# Fitting an antibody Fv to the helical surface of ChaB

The target was the bacterial cation transport regulator ChaB: MAFQSVDHLPQDAKELPEGAQQIFMTAFNSAESDGLSESGAMQVAWSSVTAEYERSESGEWKHKPDAKADRGPLGSMQSS

The starting binder was an antibody Fv: VH: EVTLKESGPALVKPTQTLTLTCTFSGFSLSTPWVSVGWIRQPPGKALEWLANIDWKDEKHYNPSLKNRLTISKDTSKNQVVLTMTNMDPVDTATYYCARYDASEPPVWGQGTMVTVSS VL: DIQMTQSPSSLSASVGDRVTITCLASEDITRLLAWYQQKPGKAPKLLIYAASNLASGVPSRFSGSGSGTDYTLTISSLQPEDFATYYCQQLLMFPYTFGGGTKVEIK

A model of the two together, with the target as the first chain:
Amino acid sequence: MAFQSVDHLPQDAKELPEGAQQIFMTAFNSAESDGLSESGAMQVAWSSVTAEYERSESGEWKHKPDAKADRGPLGSMQSS
Amino acid sequence: EVTLKESGPALVKPTQTLTLTCTFSGFSLSTPWVSVGWIRQPPGKALEWLANIDWKDEKHYNPSLKNRLTISKDTSKNQVVLTMTNMDPVDTATYYCARYDASEPPVWGQGTMVTVSS
Amino acid sequence: DIQMTQSPSSLSASVGDRVTITCLASEDITRLLAWYQQKPGKAPKLLIYAASNLASGVPSRFSGSGSGTDYTLTISSLQPEDFATYYCQQLLMFPYTFGGGTKVEIK
């Protein structure tokens, strides 16, 4: 089933920040369109989110540090 | 806390049917996107996936073994059962069950050793 | 079926060394890959899930990376307790295939 808006996401995914909700929805819908099962699309959606976001010890979702963070202060703000 | 425990016979004779039970706690197979699978490992050899059953009762089997395997669940008892027919000494292995979830990491049981000999 | 080619099959290293283990999938597995550590007589212990997420209680010297078909487990500073066999597993499609394992021996 394709999700038409973030309001229709699974309960766990509704707890995500708005940017992560969009990643989740886009990844899920794309995976189903590519022929993956609903279960496979759910796994791809969560994997896509956790590639960029992490859950803190308090349970709050936050964006992960930039993969280029090791380049120093001048380089750390240039990537997404 | 999620835990899983395998139980069944330690010794099986060739041609007999093996029945293994995975009893778990801390989650339910009625929860969407959850599944339980079985994996085996012959002594000194690599891990081999056997079967999965999910929350919708969808079942998947290793193609090389699918005519010998049957997986089922009893959600009210928090159990998954694997049956493997026509056991042979090459099927001697440690058998594990594991919980898979779309948003949570896999969790494994401790395993149970099954020896097939006459 | 998705084949997982794990390399090397074995290695020897000293305490403090950086160790790198690789898994190559026969097709894109979209980061749906787990890494396990297994000691003799024990069940596999999850180290990394979804390619790069450290499992709870796993020391930070373990890290996972990769995308598409190429994935890597790194131990930044090998410790005596890291003697074990390591396995990868793809979790995109059934059968959920494993790599052949990498035995790490401490010199």
């Amino acid at each position: 089933m394709a999700f038409q808006s973030v309001d229709h996401l699974p309960q766990d995914a509704k707890e995500l920040p708005e940017g992560a909700q969009q990643i989740f929805m886009t990844a899920f819908n794309s995976a189903e369109s590519d022929g993956l099962s609903e279960s496979g699309a759910m796994q791809v959606a969560w994997s896509s989110v956790t590639a960029e976001y992490e859950r803190s010890e308090s349970g709050e979702w936050k964006h992960k540090p930039d993969a280029k963070a090791d380049r120093g202060p001048l380089g750390s703000m240039q990537s997404s | 806390e999620v835990t899983l425990k395998e139980s069944g016979p330690a010794l099986v004779k060739p041609t007999q049917t093996l029945t293994l039970t995975c009893t778990f706690s801390g989650f339910s197979l009625s929860t969407p996107w959850v599944s339980v699978g079985w994996i085996r490992q012959p002594p000194g050899k690599a891990l081999e996936w056997l079967a999965n059953i999910d929350w919708k009762d969808e079942k998947h089997y290793n193609p090389s073994l699918k005519n010998r395997l049957t997986i089922s669940k009893d959600t009210s008892k928090n159990q998954v059962v694997l049956t493997m027919t026509n056991m042979d000494p090459v099927d001697t292995a440690t058998y594990y069950c594991a919980r898979y979830d779309a948003s949570e990491p896999p969790v494994w049981g401790q395993g149970t050793m099954v020896t097939v000999s006459s | 079926d998705i084949q997982m080619t794990q390399s090397p099959s074995s290695l020897s290293a000293s305490v403090g060394d950086r160790v790198t283990i690789t898994c190559l999938a026969s097709e894109d597995i979209t980061r749906l890959l787990a890494w396990y550590q297994q000691k003799p007589g024990k069940a596999p212990k999850l180290l990394i899930y979804a390619a790069s997420n450290l499992a709870s209680g796993v020391p930070s010297r373990f890290s996972g990376s990769g995308s598409g078909t190429d994935y890597t487990l790194t131990i930044s500073s090998l410790q005596p307790e890291d003697f074990a066999t390591y396995y990868c597993q793809q979790l995109l499609m059934f059968p959920y295939t494993f790599g052949g394992g990498t035995k790490v021996e401490i010199k």

Residues are numbered sequentially along each chain, not by an antibody scheme, and binder residues are marked VH or VL. All structures and effects on binding are estimates from structure prediction, presumably sensible but never measured.

The site centred on the helical stretch of ChaB from E38 to A51. At one end, VH W33 rested against target E38, S39 and M42, and VH K56 formed a salt bridge with E38. CDR-H3 and several VL residues gathered around target Q43 in the middle, while VL R31 and VL N53 made hydrogen bonds at the other end. Each mutant was compared with the parent, meaning the best design up to that point.

## The ends of the target helix

VL N53->T, in CDR-L2, scored far below the parent. The asparagine had hydrogen-bonded to target T50 and K64, and the mutant could not be placed reliably on ChaB. Threonine is also polar, but its hydroxyl probably could not span both partners as the amide had.

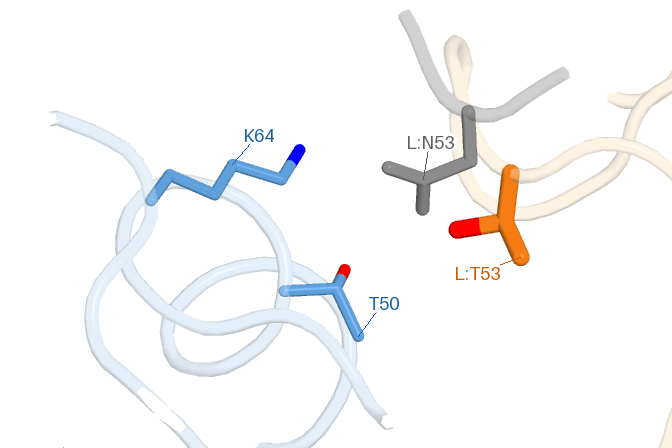
VL N53->T is shown with the old side chain in gray, the new one in orange, and target T50 and K64 in blue. In every panel, a dashed line is a polar contact in that particular model; only those that persist from model to model count as bonds in the text.

VH W33->Y, VH W55->Y and VL R31->K together were expected to reduce affinity. VH W33 had covered the start of the helix, whereas VH W55 had made no consistent contact. VL R31 had hydrogen-bonded to the backbone of target S47 and leaned on A51. Although each change kept the aromatic or basic character, the binding geometry became uncertain, and no single change could be blamed.

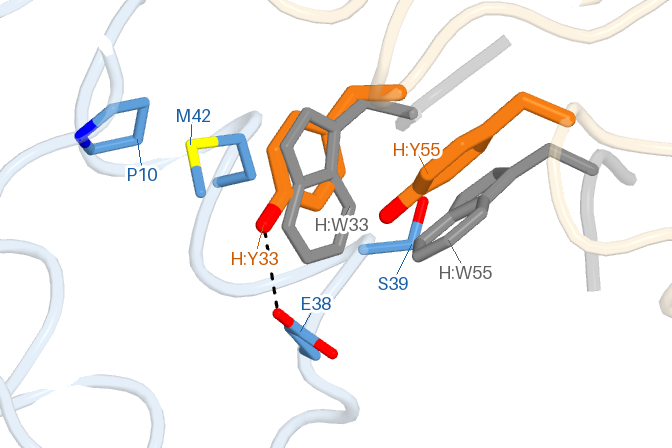
VH W33->Y and VH W55->Y are shown with target P10, E38, S39 and M42.

With VL R31->D alone, the modelled interaction got weaker, and no dependable complex emerged. Aspartate is short and normally cannot donate a side-chain hydrogen bond, so it presumably could not replace the arginine's link to the backbone of target S47.

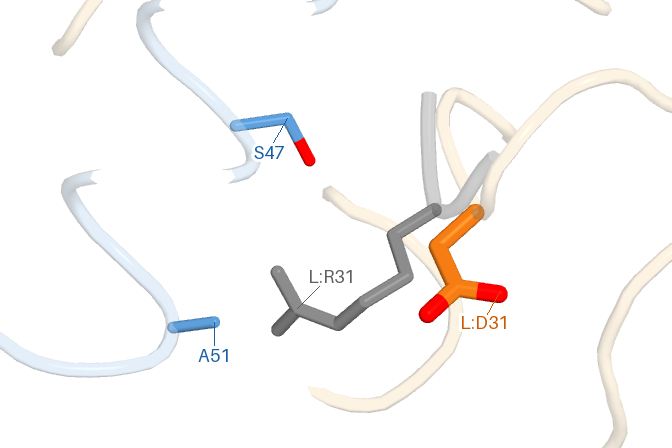
VL R31->D is shown with target S47 and A51.

The mutant combining VH A102->E, VL R31->V and VL A50->L scored far below the parent. VH A102 had sat against target M42 and Q43, and VL A50 had only grazed S47 and T50. Crowding at either alanine, a poorly placed charge or loss of the arginine could each have contributed, but the structure was too uncertain to tell.

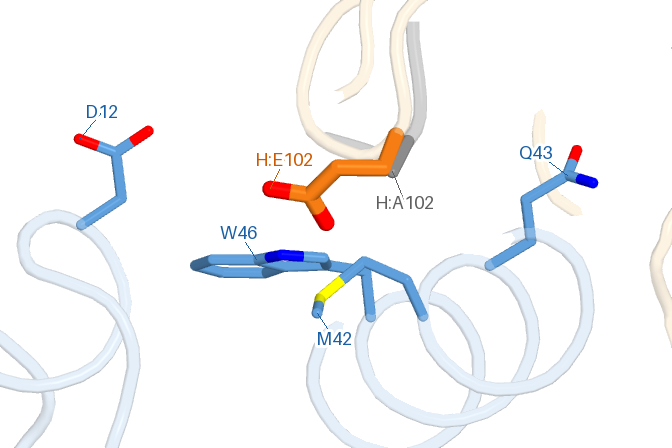
VH A102->E is overlaid on the parent's pose, with target D12, M42, Q43 and W46.

## The target surface from W46 to A51

VH S103->L, in CDR-H3, was expected to reduce affinity sharply. The serine had nestled against target W46, and with leucine the Fv had no well-defined position. An aromatic neighbour can suggest room for a hydrophobic side chain, but this spot apparently suited a small polar one better.

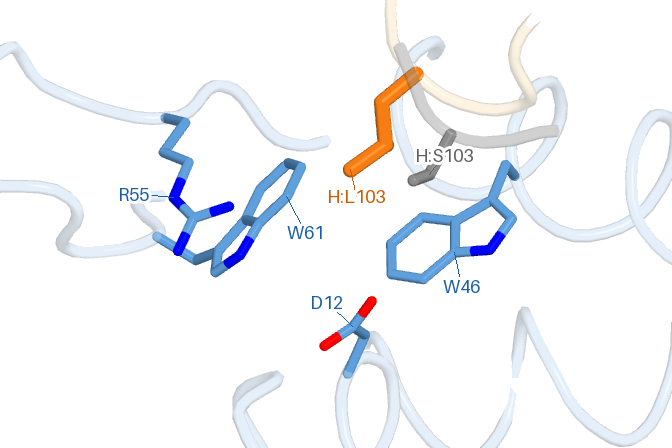
VH S103->L is shown with target D12, W46, R55 and W61.

VL N53->Q made the modelled interaction much weaker. Glutamine retained the amide that had bonded to target T50 and K64, but set it one carbon farther out, and no trustworthy arrangement was found. Together with the threonine mutant, this suggested that both the amide and its reach mattered.

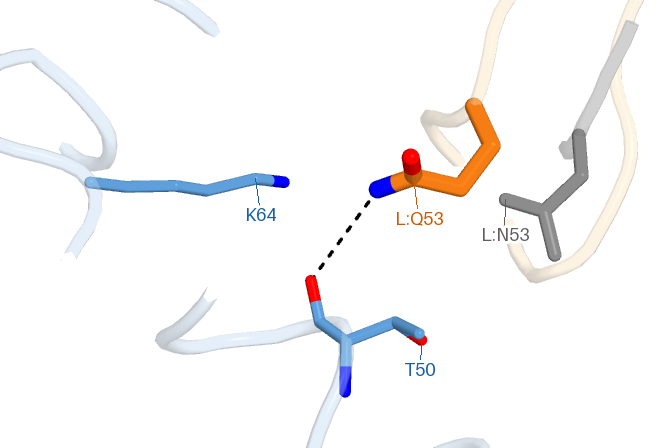
VL N53->Q is shown with target T50 and K64.

VL T30->S, VL R31->Y and VL L92->V jointly scored far below the parent. VL T30 had brushed target V44 and S47, and VL L92 had lain against L36 in a target loop. Shortening the leucine and removing the arginine may have loosened separate parts of the interface, though the unsettled model could not confirm this.

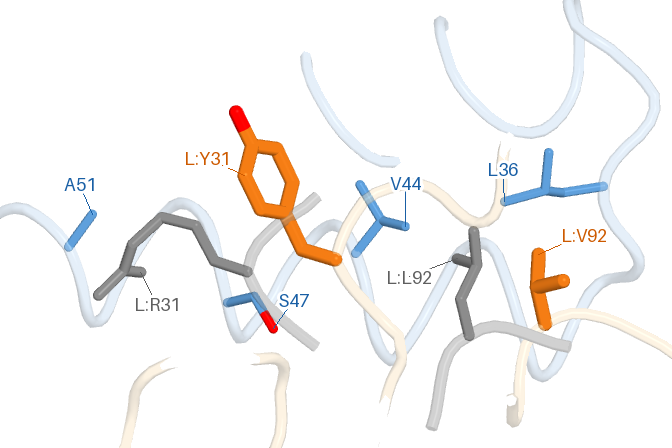
VL L92->V and VL R31->Y are shown with target L36, V44, S47 and A51.

VL R31->M was expected to reduce affinity greatly, and it left the binding mode unresolved. Methionine could in principle imitate the arginine's packing on target A51, but not its charge or its hydrogen bond to S47. Length alone therefore seemed insufficient, and the starting design remained the parent.

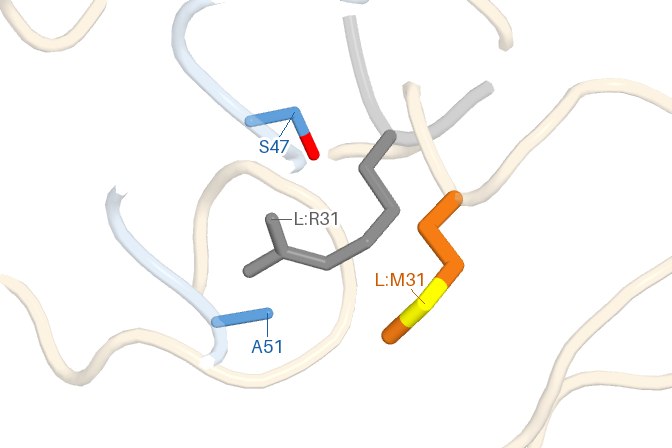
VL R31->M is shown with target S47 and A51.

## CDR-H3 and CDR-L1

VH A102->P scored above the parent and was carried forward. Proline kept the alanine's contacts with target M42 and Q43 and also reached W46. Its compact ring probably filled more of this largely nonpolar patch, and its restricted backbone may have steadied the loop.

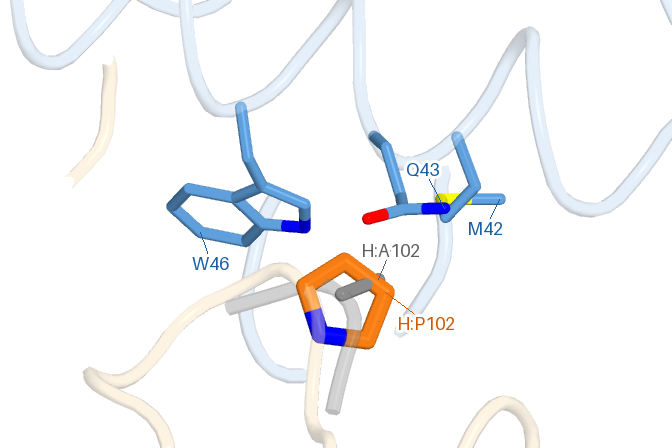
VH A102->P is shown with target M42, Q43 and W46.

On this new parent, VH S103->M made the modelled interaction far weaker. The serine had still touched target W46, whereas the mutant could not be positioned with confidence. Flexible methionine thus echoed branched leucine, suggesting that a larger hydrophobic group was unwelcome in either shape.

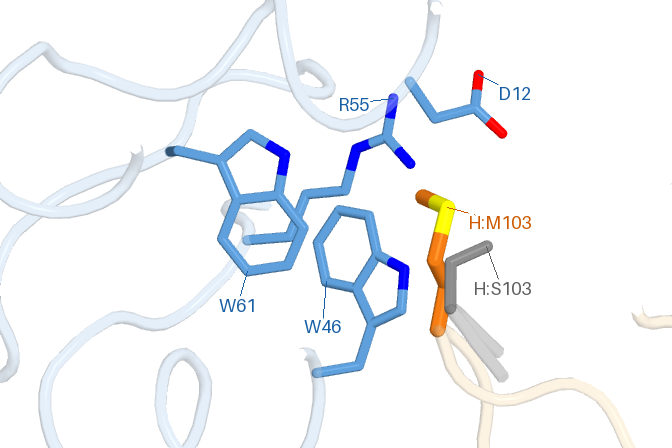
VH S103->M is shown with target D12, W46, R55 and W61.

VL T30->H, in CDR-L1, was expected to enhance affinity and joined the proline in the parent. Where threonine had only skimmed target V44 and S47, histidine lay against L36 and V44. Its flat ring plausibly covered a hydrophobic patch that the shorter side chain had left open.

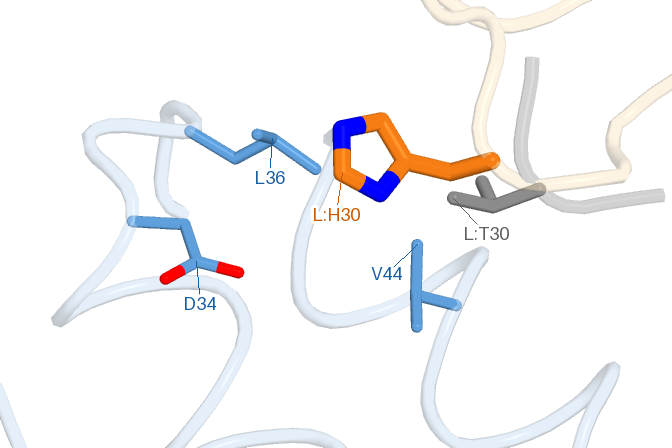
VL T30->H is shown with target D34, L36 and V44.

VH S103->D scored below the parent. The aspartate preserved the contact with target W46 but brought a negative charge close to target D12. Repulsion between the two carboxylates was a likely cost.

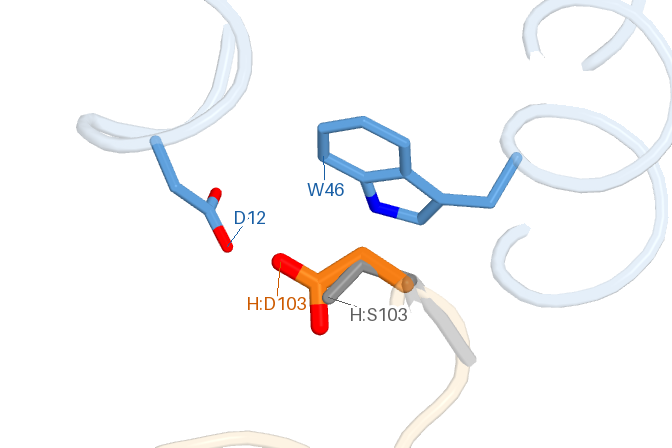
VH S103->D is shown with target D12 and W46.

## The binder loops around target Q43

With VH S103->R, VL H30->V and VL L91->F, the modelled interaction got weaker. The arginine touched target W46 and formed a salt bridge with D12, so a long side chain could fit here. However, the valine held only target V44 and gave up L36. VL F91 kept the backbone hydrogen bond to target Q43, while a similar bond that VL L92 made in the parent disappeared. The lost packing may have outweighed the salt bridge, but the changes were not tested separately.

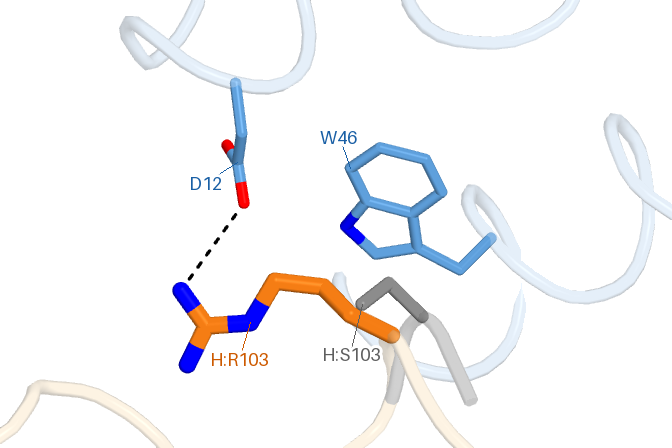
VH S103->R is shown with target D12 and W46.

VH S103->K, VL L32->P and VL L92->W were together expected to reduce affinity severely. In the parent, both leucines had contacted target Q43, and VL L92 had also rested on L36. The mutant gave no reliable complex to inspect. Proline might have distorted CDR-L1, tryptophan might have crowded the target loop, or lysine might have sat poorly beside target W46.

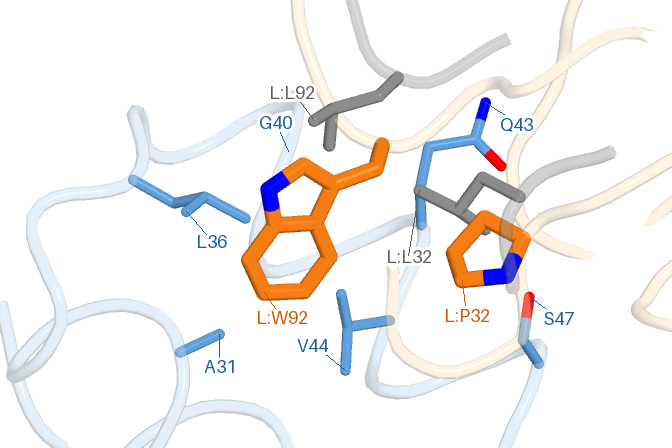
VL L92->W and VL L32->P are shown with target A31, L36, G40, Q43, V44 and S47.

VL H30->Y, VL L32->I and VL Y96->F together scored above the parent and were kept. VL Y30 retained the packing on target L36 and V44 and added a hydrogen bond to D34. VL I32 touched target Q43 and V44, where the parent's leucine had touched only Q43. VL Y96, originally hydrogen-bonded to Q43, had by now been making only a glancing contact, and phenylalanine made no lasting one. Nearby, VL L92 gained contact with target G40 and lost its backbone bond to Q43. The fuller fit of CDR-L1 was a plausible explanation, although no single change could be credited.

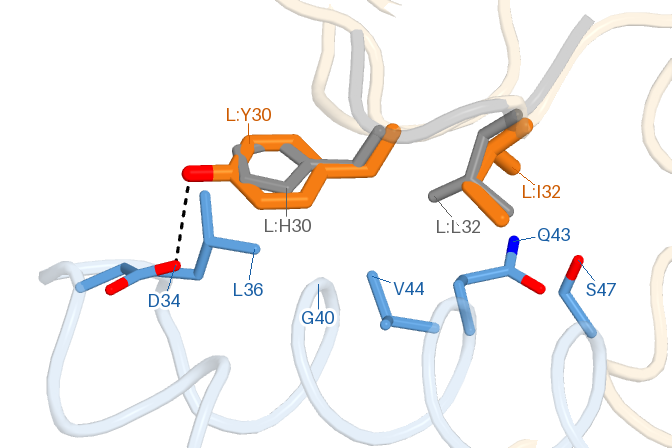
VL H30->Y and VL L32->I are shown with target D34, L36, G40, Q43, V44 and S47.

## The whole interface

The best design carried VH A102->P, VL T30->Y, VL L32->I and VL Y96->F. It scored far above the starting Fv, and its interface was predicted with confidence.

Its sequence was: VH: EVTLKESGPALVKPTQTLTLTCTFSGFSLSTPWVSVGWIRQPPGKALEWLANIDWKDEKHYNPSLKNRLTISKDTSKNQVVLTMTNMDPVDTATYYCARYDPSEPPVWGQGTMVTVSS VL: DIQMTQSPSSLSASVGDRVTITCLASEDIYRILAWYQQKPGKAPKLLIYAASNLASGVPSRFSGSGSGTDYTLTISSLQPEDFATYYCQQLLMFPFTFGGGTKVEIK

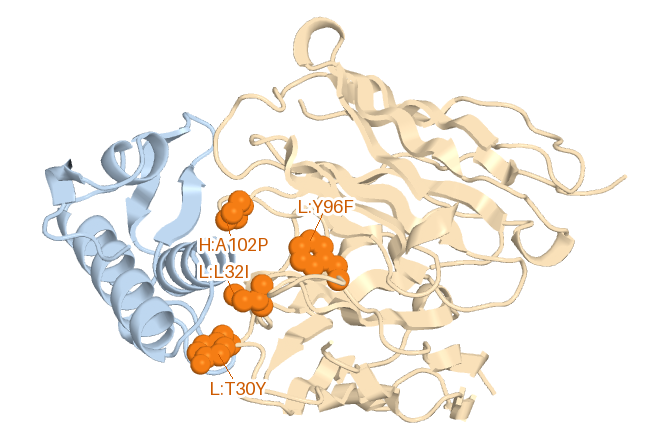
The final complex is shown with ChaB in pale blue, the Fv in pale orange, and side chains that differ from the start as orange spheres.

The predictions favored close packing along the ChaB helix, supported by well-placed hydrogen bonds. VH W33 covered target E38, S39 and M42, and a compact proline at VH 102 met M42, Q43 and W46. An aromatic ring at VL 30 suited target L36 and V44, with tyrosine also reaching D34. Aliphatic residues at VL 32 and VL 92 and a small alanine at VL 50 completed the packing. The backbone of VL 91 bonded to target Q43, and asparagine at VL 53 bridged T50 and K64.

The predictions also favored keeping serine at VH 103 and arginine at VL 31, although the latter was varied only in the starting design and was not among the final design's main contacts. The changes to avoid were larger hydrophobic or acidic side chains at VH 103, aspartate or methionine at VL 31, and even close substitutes for the asparagine at VL 53.